The binder covers a largely hydrophobic patch on a rubrerythrin diiron-binding domain-containing protein from Bacillales. This surface is formed by a helix near the N-terminus, the end of a second helix, and a loop leading into a third.

Target sequence: MPLPYSALQESMRIIHDTAAGESNAEAFYRRLLELAPSEEERTIISSIRDDERRHLQILREIYLAFTGKEVQVSVPISVYNEATSYEGALKQALYTKWRMIEQAGSILAAMPTGYYQNLLAKIAVDNVAIVSKWNYLLISLLHS

The starting design is a nanobody (VHH), and both chains are numbered sequentially: EVQLVESGGGLVQAGGSLRLSCVASGITLSDYAMAWYRQPPGNERDWVATIYREVIFYADSVKGRFTVSRDNAKNTLYLQMNSLEPEDTATYYCWDISNQIWGQGTLVTVSS

Backbone model:
């Protein structure tokens, strides 16, 4: 990789944009919990939401550590559409996590070795587990 | 043992210049992300600049006046401060972001 400083700048942009979406993510999980058909599914969705909250806080910490700047939250006007089906919402969540996992390798390679790279690696592992939880919810819905 | 030791602080009149140094031992500075922070009297620490390899970020308040550089042969990080203002009065710290290690700080006082 011939331009490592460019890779770090791109990684900071991705981290910023991911963390800036927190209000939209909260709205998404609130609606998903309203739609979930069972306590088991609500419990799983709540566990994913809680992991996401922790991950976004860590991403803000990383952005602050490297750039000295707070993440500016995007305009809070929710784009969540209440007409979105539960199945559609689960698929959207799954695709979002696939994209995040695909980006994780590049972000990790751009980060200096140490504390924050280790935090990002833990997030990447958590995201693999989260993908498994989204798949479980989809399979449960389709076979119910 | 990893240590960061800042030096070069002192009293300077507004408009003047100072160069701060941060000498590292126990690590090779160029392998890690390093930062300068400052803590004005009675206030929280403020970020000044970050350097990793060839990437440098500066706080808006210091852009154009402060320059970060590194001398790998001396394992030393520098902060060149020009056009100093009384608002730049602070204890300046270097921070190894990667290993979470702070130096002891060096006091800069800018008189009006």
């Amino acid at each position: 990789m011939p331009l490592p400083y460019s890779a770090l700048q791109e990684s900071m942009r991705i981290i910023h944009d991911t963390a800036a979406g927190e209000s939209n993510a909260e709205a998404f999980y609130r609606r998903l919990l309203e739609l979930a058909p069972s306590e088991e599914e609500r419990t799983i969705i709540s566990s994913i939401r809680d992991d996401e909250r922790r991950h976004l806080q860590i991403l803000r910490e990383i952005y602050l550590a490297f750039t000295g700047k707070e993440v500016q939250v995007s305009v809070p006007i929710s784009v969540y559409n209440e007409a979105t089906s539960y199945e559609g919402a689960l698929k959207q969540a799954l695709y979002t996590k696939w994209r995040m996992i695909e980006q994780a390798g590049s972000i990790l390679a751009a980060m200096p070795t140490g504390y924050y790279q280790n935090l990002l690696a833990k997030i990447a592992v958590d995201n693999v587990a989260i993908v498994s939880k989204w798949n479980y919810l989809l399979i449960s819905l389709l076979h119910s | 043992e990893v240590q960061l030791v800042e030096s070069g602080g002192g009293l300077v009149q507004a408009g003047g210049s100072l160069r701060l140094s941060c000498v590292a031992s126990g690590i090779t500075l160029s392998d890690y992300a390093m930062a300068w922070y400052r803590q004005p009297p009675g206030n929280e620490r403020d970020w000044v600049a970050t350097i990793y390899r060839e990437v440098i970020f500066y706080a808006d308040s210091v852009k154009g006046r402060f320059t970060v550089s590194r001398d790998n042969a001396k394992n030393t990080l520098y902060l060149q401060m020009n056009s100093l203002e009384p608002e730049d009065t602070a204890t300046y710290y270097c921070w190894d972001i990667s290993n979470q290690i702070w130096g002891q700080g060096t006091l800069v006082t800018v008189s009006s």

Structures and effects on binding all come from computational prediction, not measurement. Each mutant is built on, and compared with, the best design so far, called the incumbent.

Initially, binder residues A33, W47, T50, W95 and I97 surround the helix end at target A65 to G68. In CDR2, Y52, V55 and F57 lie against target L8 and Q9, with Y52 also reaching P112. In CDR3, S98 and Q100 meet target Y115.

F57W, in CDR2, is predicted to boost binding. The phenylalanine rests only on target Q9, whereas the tryptophan also reaches L8, M12, F66 and T67. The larger ring probably buries more nonpolar surface by bridging the two helices. This mutant becomes the incumbent.

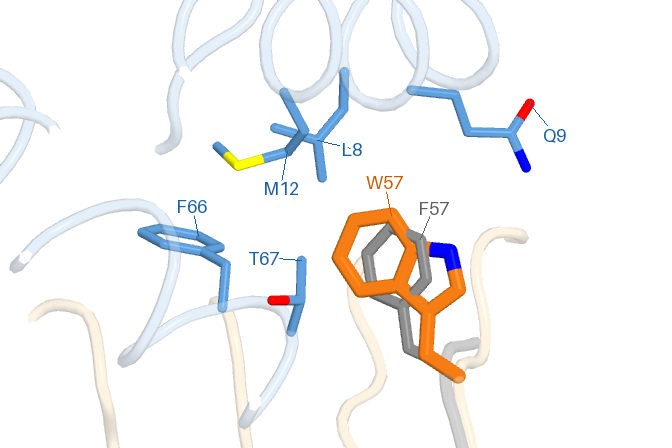
F57W beside target L8, Q9, M12, F66 and T67, with the old side chain in gray, the new one in orange and target residues in blue. Each close-up shows one of several predicted models, with close polar atoms joined by dashes; the text goes by what most predictions agree on, which may be fewer bonds.

W57Q/W95V is predicted to be severely damaging, and no reliable complex emerges. The changes remove both the bridging ring and the CDR3 tryptophan that lies on target A65. Smaller side chains presumably cover these surfaces poorly, although the share of each change is unknown.

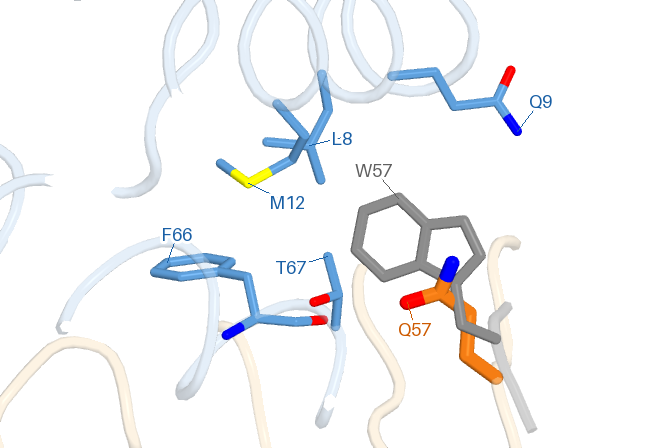
W57Q near target L8, Q9, M12, F66 and T67.

For T50L/I97L, binding is predicted to be boosted. In CDR2, L50 stays against target F66 but gives up the threonine's hydrogen bond to that backbone. In CDR3, L97 touches target A65, F66 and Y116, as isoleucine did. Binder W47 gains a hydrogen bond to the target A65 backbone and contact with F66, while W95 reaches target Y116 and A33 leaves F66. The pair may let the binder settle more closely around the helix end, and both changes are carried forward.

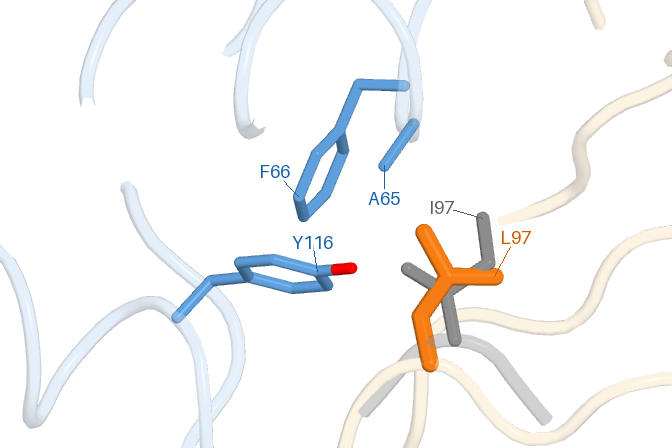
I97L with target A65, F66 and Y116.

V55I/S98L is predicted to diminish binding sharply, leaving the binder's placement uncertain. In the incumbent, V55 only grazes target S6 and L8, while S98 hydrogen-bonds to the backbone of target T113 and pairs main chain to main chain with Y115. Leucine has no polar side-chain group to offer this loop, a plausible cause, though V55I may contribute.

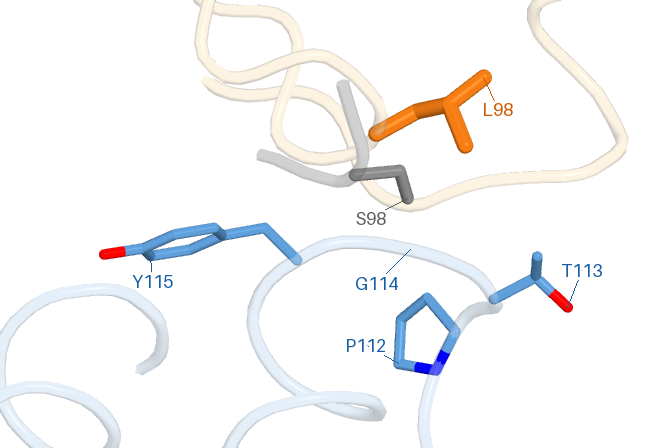
S98L laid onto the incumbent's pose, near target P112, T113, G114 and Y115.

L97V is predicted to be tolerated, with essentially no change in binding. The shorter valine loses target A65 but retains F66 and Y116, suggesting that side-chain contact with A65 is dispensable here. The incumbent keeps L97.

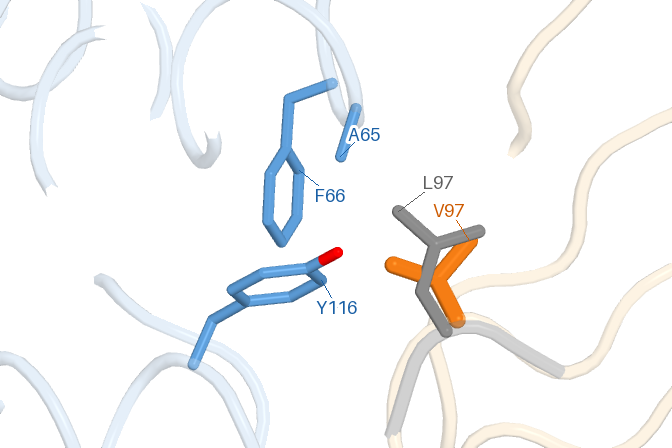
L97V with target A65, F66 and Y116.

With L50F/L97R, the predicted effect is highly damaging, and the model finds no convincing pose. Both leucines lie against target F66. A phenylalanine may crowd that space, and arginine would bring a charge among nonpolar groups; either could explain the result.

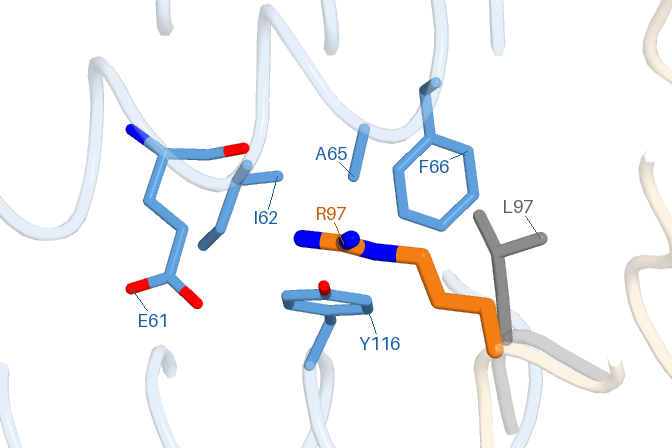
L97R laid onto the incumbent's pose, near target E61, I62, A65, F66 and Y116.

Removing a CDR2 hydroxyl with Y52F is predicted to be neutral for binding. The ring remains on target L8 and P112 and adds M111, so the hydroxyl appears to contribute little. Y52 is retained.

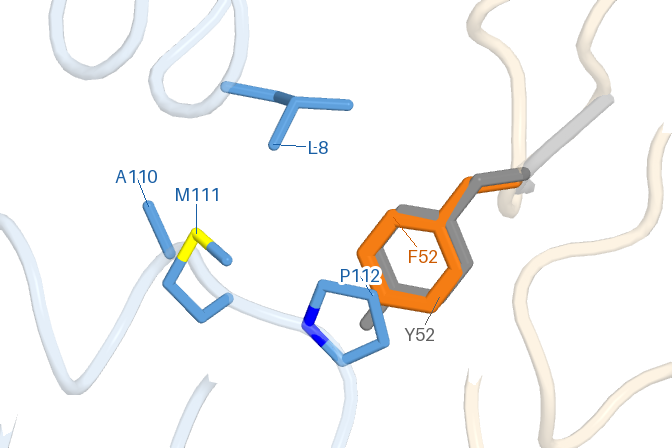
Y52F among target L8, A110, M111 and P112.

Y32H/S98N is predicted to be advantageous. In CDR1, Y32 only brushes target T113, and H32 makes no lasting contact. N98 preserves the serine's hydrogen bonds with target T113 and Y115 and also nestles against T113. Elsewhere, binder Y52 reaches target M111, V55 closes on L8, and Q100 hydrogen-bonds to Y116. The contacts point toward the asparagine, but an indirect effect of H32 cannot be excluded. Both changes enter the incumbent.

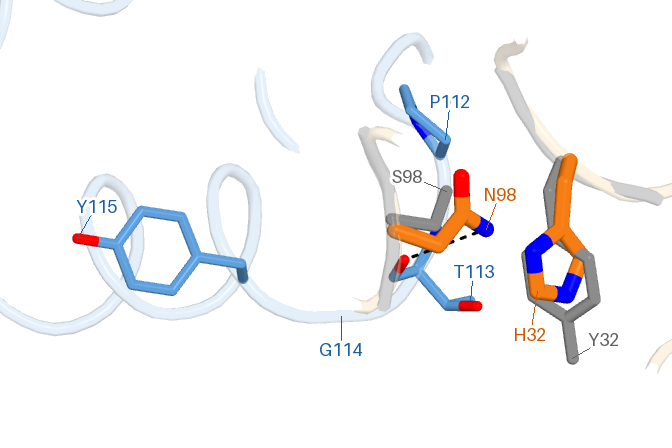
Y32H/S98N beside target P112, T113, G114 and Y115.

L97I/N98K is predicted to diminish binding greatly. I97 holds target F66 and Y116 but loses A65, and K98 merely skims T113, G114 and Y115, without the asparagine's hydrogen bonds. The contacts newly gained by binder Y52, V55 and Q100 also disappear. Since valine lost A65 at no evident cost, the loosened grip on the target loop is the likelier explanation.

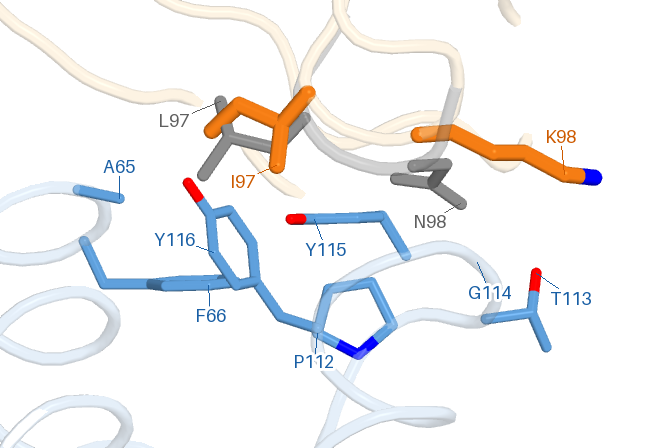
L97I/N98K with target A65, F66 and P112 to Y116.

The single change L97P is predicted to be very damaging. Proline keeps target Y116 but loses A65 and F66. Binder W47 loses its hydrogen bond to target A65, and Y52 and V55 withdraw from M111 and L8, respectively. Proline's restricted backbone may distort CDR3, in addition to leaving F66 less covered.

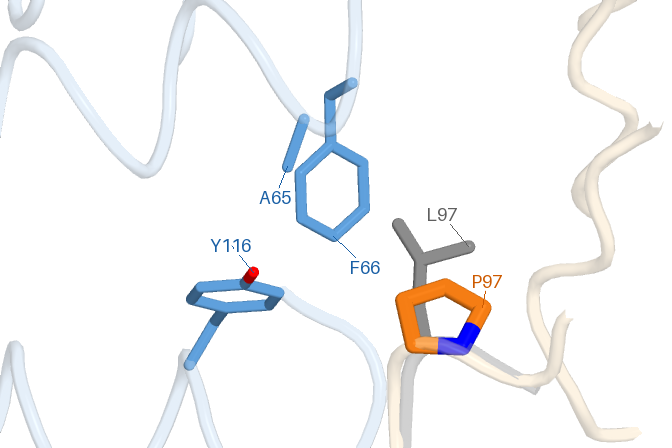
L97P with target A65, F66 and Y116.

Binding is predicted to be diminished by L97F/Q100F. F97 touches the same target residues as leucine, and F100 stays on target Y115 and Y116 but cannot form the glutamine's hydrogen bond to Y116. Binder N98 gains a hydrogen bond to target T113, yet loses its close fit there and its main-chain bond with Y115. The added bulk may shift CDR3 along the target loop.

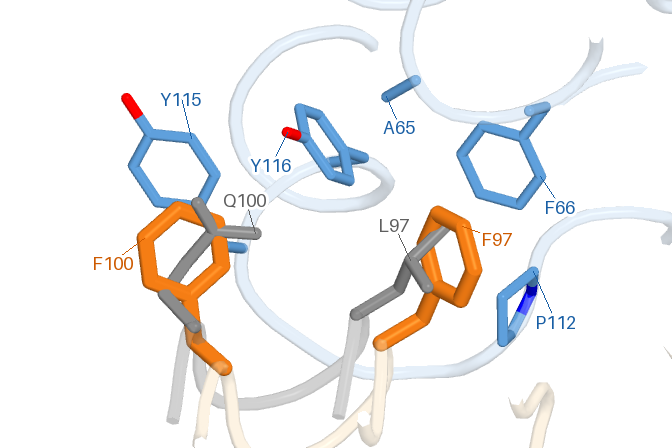
L97F/Q100F with target A65, F66, P112, Y115 and Y116.

L50I/Y52L is predicted to diminish binding drastically, with no dependable binding mode. Isoleucine alters the branching of the side chain facing target F66, and leucine replaces the ring spanning L8, M111 and P112. Given that phenylalanine is tolerated at binder position 52, the loss of a flat aromatic surface may matter, but the two changes are not separated.

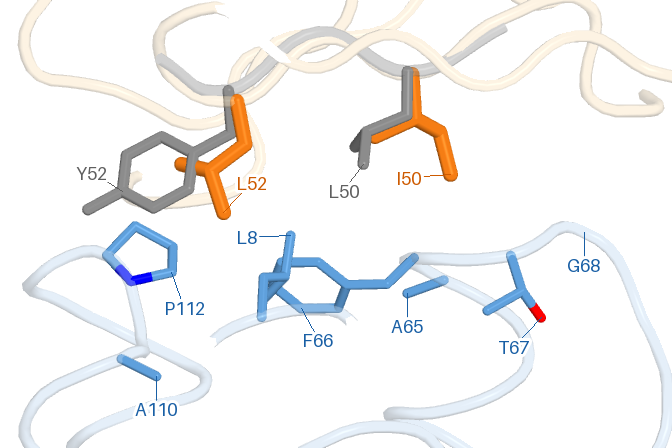
L50I/Y52L laid onto the incumbent's pose, near target L8, A65 to G68, A110 and P112.

For A33S/Y52D, the prediction is again strongly damaging, and the complex is poorly defined. Binder A33, in CDR1, and Y52 both rest on target P112 in the incumbent. A hydroxyl and a carboxylate would probably be costly to bury against this nonpolar patch.

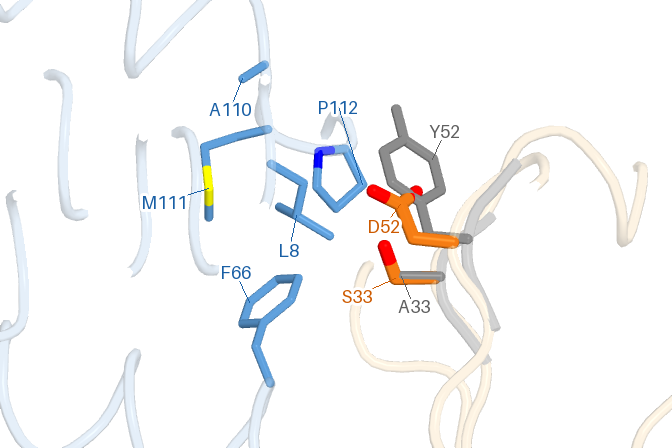
A33S/Y52D laid onto the incumbent's pose, near target L8, F66, A110, M111 and P112.

L97Y/N98K is predicted to be damaging. Y97 keeps the leucine's contacts and adds a hydrogen bond to the target A65 backbone. K98 lies along target T113 and G114 and retains the main-chain bond with Y115, but the bond to T113 is lost. Binder Y52 and V55 slip from target M111 and L8, and Q100 loses its bond to Y116. These losses recur in both K98 mutants, suggesting that lysine suits this loop poorly.

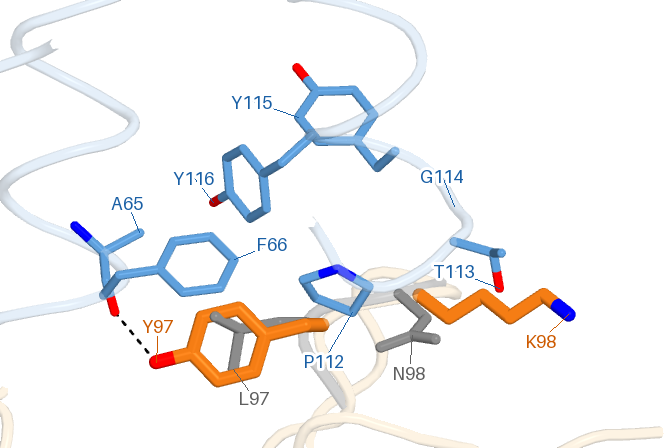
L97Y/N98K with target A65, F66 and P112 to Y116.

L50P/Y52D is predicted to diminish binding severely and yields no trustworthy pose. Proline replaces the leucine on target F66 and may disturb the binder's strand, while aspartate places a charge where the ring covered target L8, M111 and P112. Either change could be responsible.

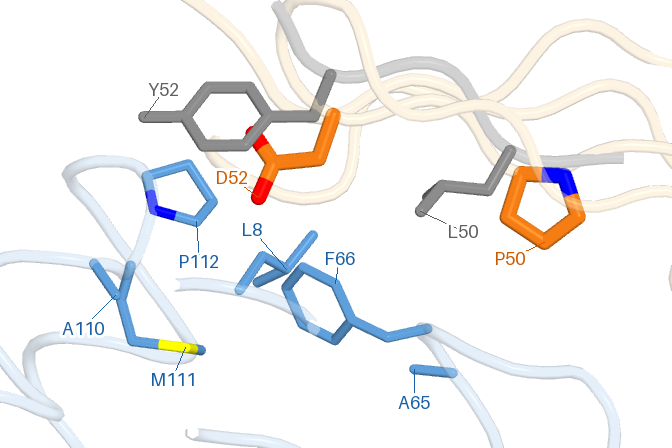
L50P/Y52D laid onto the incumbent's pose, near target L8, A65, F66, A110, M111 and P112.

The best design overall carries Y32H/T50L/F57W/I97L/S98N. Its interface is modelled with confidence, and it is predicted to bind far better than the starting design.

Final sequence: EVQLVESGGGLVQAGGSLRLSCVASGITLSDHAMAWYRQPPGNERDWVALIYREVIWYADSVKGRFTVSRDNAKNTLYLQMNSLEPEDTATYYCWDLNNQIWGQGTLVTVSS

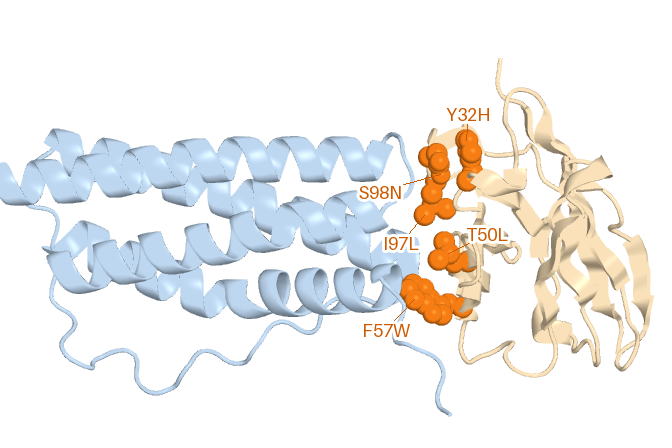
The final complex, with the target in pale blue, the binder in pale orange and side chains that differ from the start as orange spheres.

The predictions favor a binder that encloses target F66 with nonpolar side chains and meets the T113 to Y116 segment with hydrogen bonds. Tryptophan at binder position 57 is the one gain traced to a single change. Around target F66, the preferred set also includes L50 and a medium aliphatic residue, leucine or valine, at 97, flanked by W47 and W95. Position 52 favors tyrosine or phenylalanine over target L8, M111 and P112, while the compact, neutral polar N98 and Q100 suit the adjoining segment.

Proline at 97 is disfavored on its own. On the less direct evidence of paired changes, the predictions also argue against charges at 52, 97 or 98, leucine at 52 or 98, aromatic bulk at 50, 97 or 100, isoleucine or proline at 50, and shrinking the tryptophans at 57 and 95.